# Shaping a nanobody against ribosomal protein uL24

The target is uL24, a protein of the large ribosomal subunit, from bacteria of the Terrabacteria group.

Target sequence: MAARVKREDTVQVVRGRDKGKRGTVQQVDRREGVALVEGVNIVKKHVRAGQQTARQAGIISMETPIALSKLMPVCPSCDRPVRVGIKALQDGTKSRVCKRCGEMLS

Starting nanobody: QVQLVETGGGLVQPGGSLRLSCTASGFTVNDYIMNWVRQAPGKGLEWLSRITSGEGYTKYADSVKGRFTISRDNAKNTLYLQMNSLQPDDTAVYFCARMVLSSKYAEFPQDSWGQGTQVTVSS

The two are predicted to dock like this:
């Protein structure tokens, strides 16, 4: 199956804590079924002090992985999260298409 | 054994530049999301930049965007931070860190940090 969600897509969260938020996909891990999405699923991570180093304990805010099942790509023409289809192009490559309007998603 | 070693820090005048290096052993830098983080005296940790595995998508904190550039050299297994237009509030210990992802979380294991390199920006 061709990838439904790809790096650099604009996606919308369709369930869970961040439902309704949109963001740009930064990395997809297909084996784990997750993605990192800019501005989505942000948590504060406690980092312990380093042993025998100058690093003191602290907190970092960071995006954490979100399940691909919670994301849908946003069709720029429809301006909404959509289901995607696959269209074979003349050069043998495949492109995703919006199943609502038929426009190519890239 | 995982090890990260930062170098390249030092004293620089405001407006100056430095390039930090982070040489890794025990793992391949290109296989992980790598980060730069700094800690000013008496302050908390501040995330600065990351570069993703493989294709190398980069992201920067707003405080350093346009001034700092993260990169890596896979042949040398080394991560870099080019810092331009340095100002006194960039004074800090700079750390590189390996981020580990799973289906549930992202984290920085204790052995995935370097010792830090001091950068001091002073007129």
């Amino acid at each position: 199956m061709a990838a439904r969600v790809k790096r650099e897509d604009t996606v919308q969260v369709v369930r869970g804590r961040d439902k309704g938020k949109r963001g740009t996909v930064q990395q997809v891990d297909r084996r784990e079924g997750v993605a990192l999405v800019e501005g989505v699923n942000i948590v504060k991570k406690h980092v312990r002090a380093g042993q025998q180093t100058a690093r003191q304990a602290g907190i970092i805010s960071m995006e954490t992985p979100i399940a691909l099942s919670k994301l849908m790509p946003v069709c720029p023409s429809c301006d909404r999260p959509v289901r995607v289809g696959i269209k074979a192009l003349q050069d043998g490559t495949k492109s995703r298409v919006c199943k609502r309007c038929g426009e190519m998603l890239s | 054994q995982v090890q990260l070693v930062e170098t390249g820090g030092g004293l620089v005048q405001p407006g100056g530049s430095l390039r930090l290096s982070c040489t890794a052993s025990g793992f391949t830098v290109n296989d992980y999301i790598m980060n730069w983080v700094r800690q000013a005296p008496g302050k908390g940790l501040e995330w600065l930049s990351r570069i993703t595995s493989g294709e190398g998508y980069t992201k920067y904190a707003d405080s350093v965007k346009g001034r700092f550039t993260i990169s890596r050299d896979n042949a040398k297994n080394t991560l870099y931070l080019q810092m331009n237009s340095l100002q006194p509030d960039d004074t800090a210990v700079y750390f590189c860190a390996r981020m580990v992802l799973s289906s549930k979380y992202a984290e920085f294991p204790q052995d995935s940090w370097g010792q830090g390199t001091q950068v001091t920006v002073s007129s």

The site spans target strands carrying Gln27, Val34, Leu36, Ile60, Met62 and Glu63, and loops carrying Arg7, Arg55 and Pro65. Numbering is sequential along each chain and follows no antibody scheme. All structures and binding changes are computed, with none checked by experiment. Each step alters the incumbent, the best design so far.

## Step 1: R50S

Problem: Binder Arg50, in CDR2, forms a salt bridge with target Glu63. What does R50S do?

Solution: Computed binding goes down, so the start remains the incumbent. Serine's placement is uncertain, but a short, neutral side chain cannot replace the charge pair.

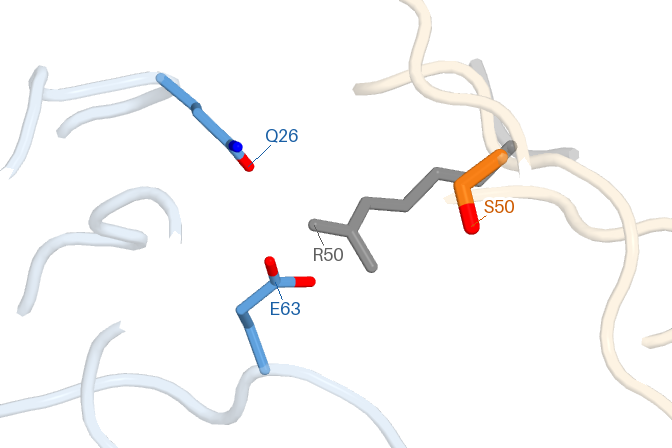
R50S beside target Gln26 and Glu63, with the old side chain gray, the new one orange and target residues blue. Only one of the repeated predictions is pictured each time, with dashes for its possible hydrogen bonds; the text counts only contacts that most of the models share.

## Step 2: Y57F+A106I

Problem: Binder Tyr57 (CDR2) lies against target Arg7, Glu8 and Gln26. Binder Ala106 (CDR3) touches target Met62, and its backbone hydrogen-bonds to target Lys45. How does Y57F+A106I fare?

Solution: Predicted binding is about the same, and the incumbent stays. Phenylalanine keeps target Arg7 and Glu8, while isoleucine meets target Thr64 and Pro65 instead of alanine's partners. Gains and losses may cancel.

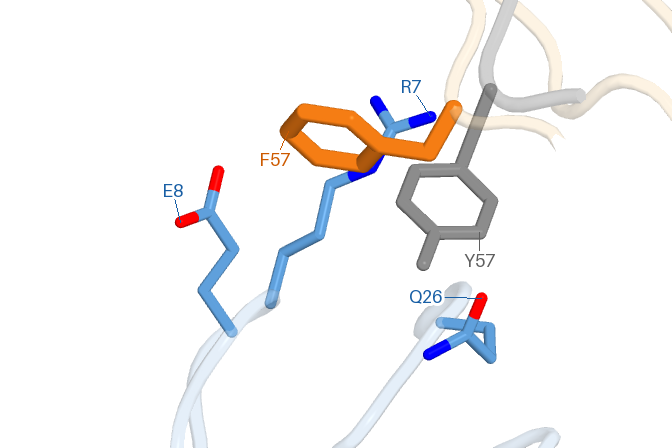
Y57F with target Arg7, Glu8 and Gln26.

## Step 3: T52Q

Problem: Binder Thr52, in CDR2, rests on target Gln27. What follows from T52Q?

Solution: The substitution is expected to hurt badly and is dropped. No reliable pose emerges, though the longer side chain may crowd the target strand.

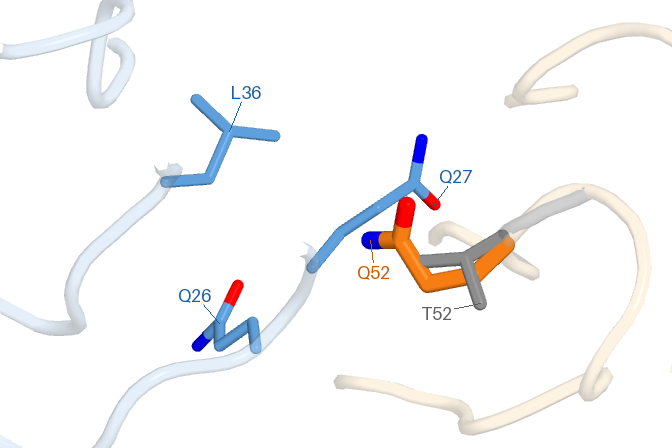
T52Q laid onto the earlier design's pose, with target Gln26, Gln27 and Leu36.

## Step 4: I33S+E55Y

Problem: Binder Ile33 (CDR1) contacts target Gln27, and binder Glu55 (CDR2) pairs with target Arg7. What does I33S+E55Y do?

Solution: Computed binding falls sharply, and neither substitution is kept. Neither new residue can be placed confidently. Lost nonpolar packing, a lost salt bridge or both could be responsible.

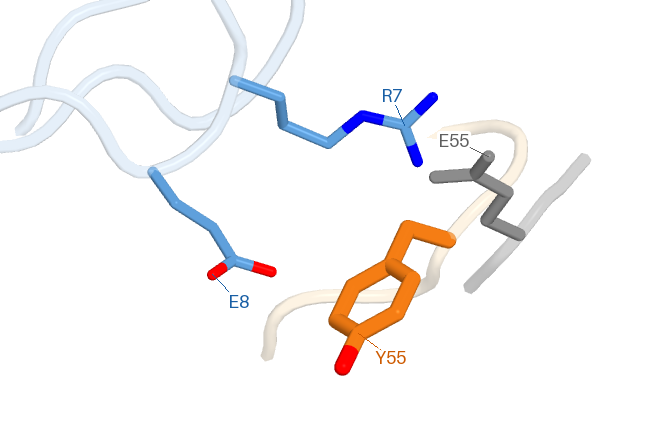
E55Y with target Arg7 and Glu8.

## Step 5: R50T

Problem: R50T puts a small, branched side chain where binder Arg50 pairs with target Glu63. How does it compare?

Solution: It is predicted to impair binding, so arginine stays. The geometry is uncertain, but threonine, like serine, lacks the reach and charge that probably matter here.

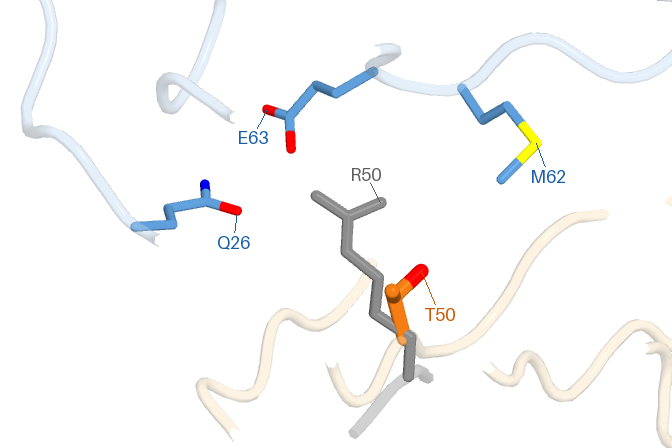
R50T with target Gln26, Met62 and Glu63.

## Step 6: S103R+Y105W

Problem: In CDR3, binder Ser103 grazes target Glu32 and Val34, and binder Tyr105 grazes target Lys45 and Pro65. What does S103R+Y105W change?

Solution: Computed binding goes up, making this the incumbent. Arginine hydrogen-bonds to the backbone of target Glu32 and lies against target Val34, while tryptophan's contacts remain faint. Arginine's reach is a plausible cause, although this step does not separate the two.

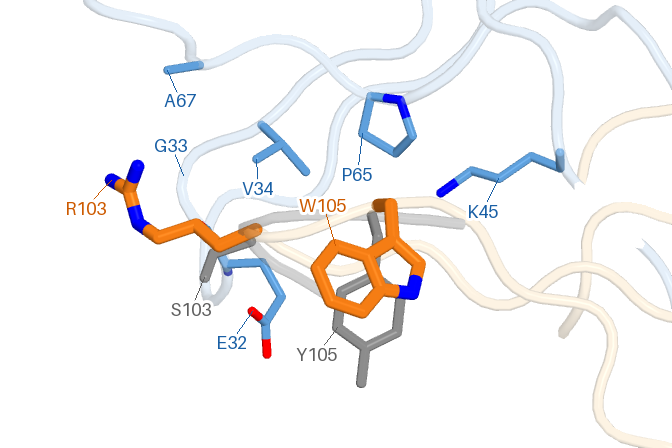
S103R+Y105W with target Glu32, Val34, Lys45 and Pro65.

## Step 7: S102Y

Problem: Binder Ser102, in CDR3, only brushes target Glu32, Val34 and Pro65. How does S102Y fare?

Solution: Predicted binding hardly moves, and serine stays. Tyrosine finds no lasting target contact, so its ring apparently adds little.

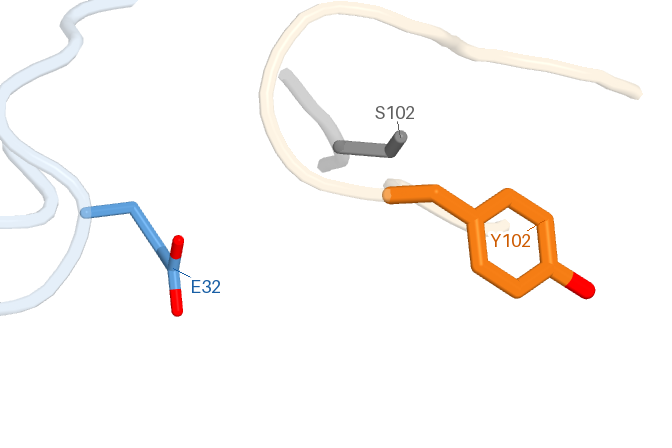
S102Y with target Glu32.

## Step 8: V100T

Problem: Binder Val100, in CDR3, makes no persistent target contact. What follows when V100T swaps a methyl group for a hydroxyl?

Solution: The substitution is predicted to improve binding and is carried forward. Threonine also stays off the target, but binder Trp105 now settles against target Thr64 and Pro65. The effect may be indirect, through the loop's shape.

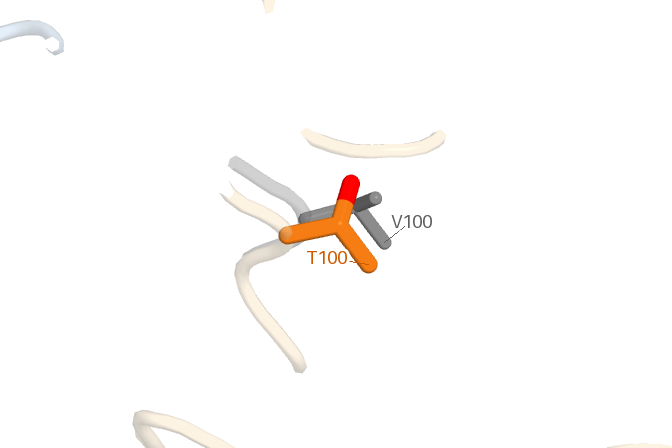
V100T, with no target residue close enough to draw.

## Step 9: T52K

Problem: Binder Thr52 now touches target Gln26 and Gln27. What does T52K do?

Solution: Computed binding drops steeply, and threonine stays. Lysine cannot be positioned reliably. Since neutral glutamine fares similarly, length or lost branching is a likelier cause than charge alone.

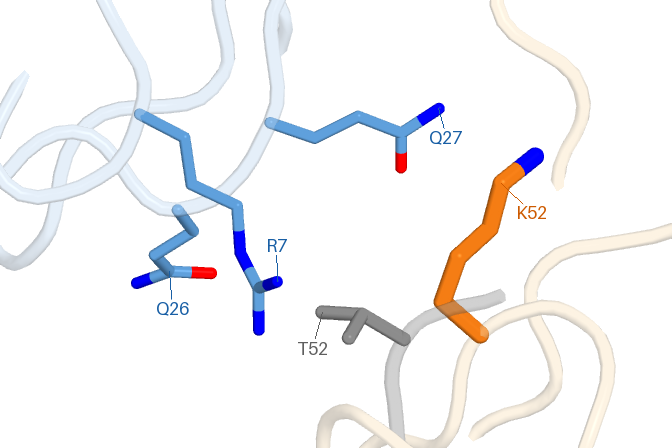
T52K with target Arg7, Gln26 and Gln27.

## Step 10: R103G

Problem: Binder Arg103 hydrogen-bonds to the target backbone at Glu32 and Gly33 and leans on target Val34. What happens with R103G?

Solution: This is expected to hurt, so arginine is retained. Glycine only skims target Glu32 and Val34. The single substitution supports a role for the arginine side chain, though glycine may also loosen the loop.

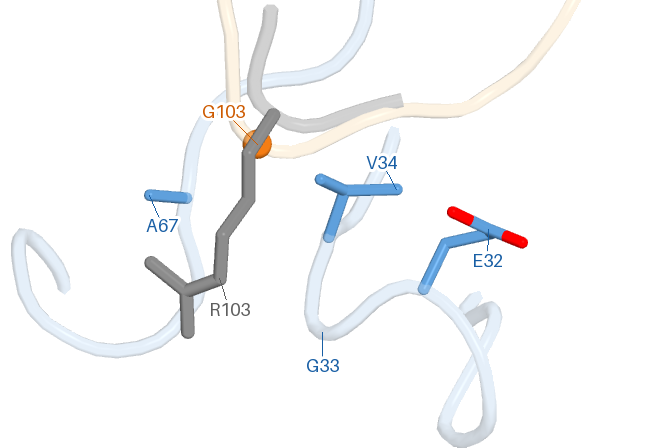
R103G with target Glu32, Gly33, Val34 and Ala67.

## Step 11: L101M

Problem: Binder Leu101, in CDR3, sits against target Gln27, Asp29 and Pro65. How does L101M compare?

Solution: It is expected to help and joins the incumbent. Methionine keeps those partners and adds target Val28, Val34, Ala35 and Leu36. Its flexible, unbranched chain probably fits this nonpolar patch more closely.

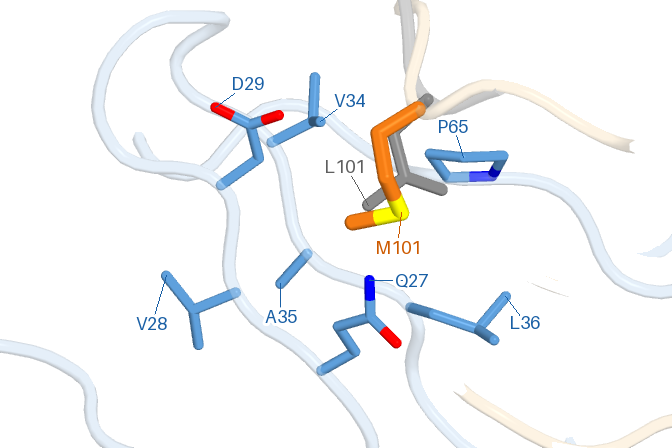
L101M with target Gln27, Val28, Asp29, Val34, Ala35, Leu36 and Pro65.

## Step 12: R50N

Problem: Binder Arg50 now touches target Leu36 besides pairing with target Glu63. What does R50N do?

Solution: Computed binding goes down, and the incumbent stands. Asparagine hydrogen-bonds to target Gln26 but loses both former contacts. As with serine and threonine, a short polar group seems a poor exchange for the salt bridge.

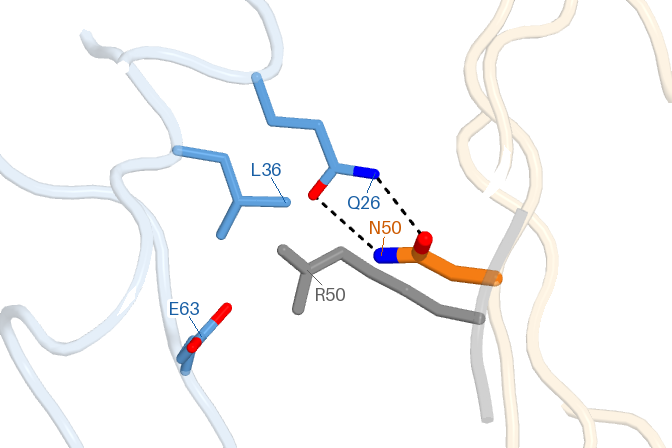
R50N with target Gln26, Leu36 and Glu63.

## Step 13: E55Q

Problem: Binder Glu55 forms a salt bridge with target Arg7. What happens when E55Q removes the charge?

Solution: Predicted binding is essentially unchanged, and glutamate stays. Glutamine still lies against target Arg7, suggesting that this charge pair contributes little.

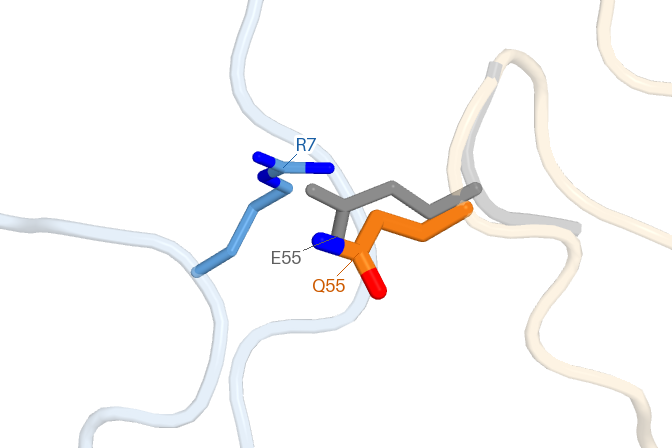
E55Q with target Arg7.

## Step 14: S102T

Problem: Binder Ser102 lightly touches target Val34 and Pro65. How does S102T fare?

Solution: Computed binding holds level, so the substitution is not kept. Threonine merely brushes target Glu32, Val34 and Pro65, consistent with a peripheral position.

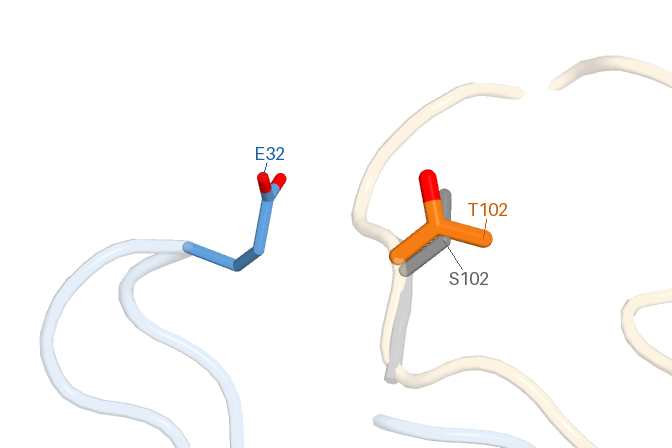
S102T with target Glu32.

## Step 15: A106Y+E107D

Problem: In CDR3, binder Ala106 now just grazes target Lys45, and binder Glu107 has no stable target partner. What does A106Y+E107D do?

Solution: Little change in binding is predicted, and the incumbent remains. Tyrosine's backbone hydrogen-bonds to target Lys45, while aspartate skims target Lys45 and Arg48. Alanine makes such a bond in the starting design, so the ring may offer nothing extra.

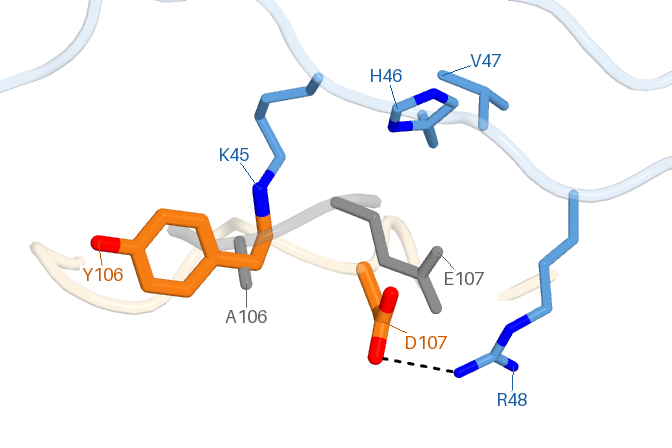
A106Y+E107D with target Lys45, His46, Val47 and Arg48.

## Step 16: I33S+A106Q

Problem: Binder Ile33 rests on target Gln27, and binder Ala106 grazes target Lys45. What follows from I33S+A106Q?

Solution: The pair is predicted to impair binding greatly and is dropped. Serine scarcely reaches target Gln27 and Leu36, glutamine only brushes target Lys45, and binder Tyr57 loses packing on target Arg7 and a hydrogen bond to target Glu8. I33S, shared with step 4, is the likelier cause, but it is never tested alone.

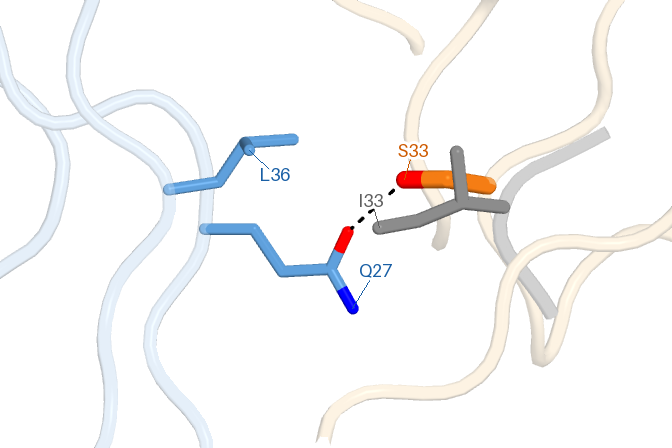
I33S with target Gln27 and Leu36.

## The final design

The best design overall comes from step 11 and carries V100T+L101M+S103R+Y105W. Its predicted binding is far better than the start's, and its interface is modelled with confidence.

Final sequence: QVQLVETGGGLVQPGGSLRLSCTASGFTVNDYIMNWVRQAPGKGLEWLSRITSGEGYTKYADSVKGRFTISRDNAKNTLYLQMNSLQPDDTAVYFCARMTMSRKWAEFPQDSWGQGTQVTVSS

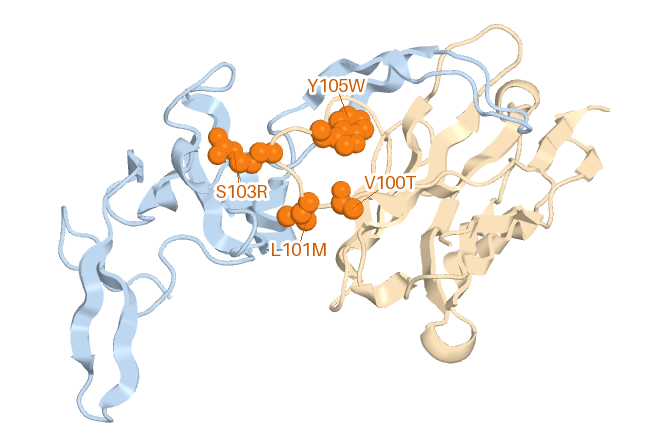
The final complex, with the target pale blue, the binder pale orange and side chains that differ from the start as orange spheres.

## What this target wants

In the binder's CDR3, the predictions favor flexible, nonpolar methionine at 101 against the target patch around Val34 and Leu36, and long arginine at 103 reaching target Val34. They also favor threonine at 100, perhaps for loop shape. Binder Trp105 contacts target Lys45 and Thr64, but its separate value is unknown.

In the other binder loops, they favor long, positive Arg50 facing target Glu63, compact Thr52, and probably nonpolar Ile33 against target Gln27. Binder framework residues Val37, Leu45 and Trp47 cover target Ile60, although no step varies them.

The predictions argue against short neutral residues at binder position 50, long ones at 52, glycine at 103 and probably serine at 33. Glutamine at 55 and tyrosine or threonine at 102 appear tolerated, as do Y57F+A106I and A106Y+E107D, but none brings a computed gain.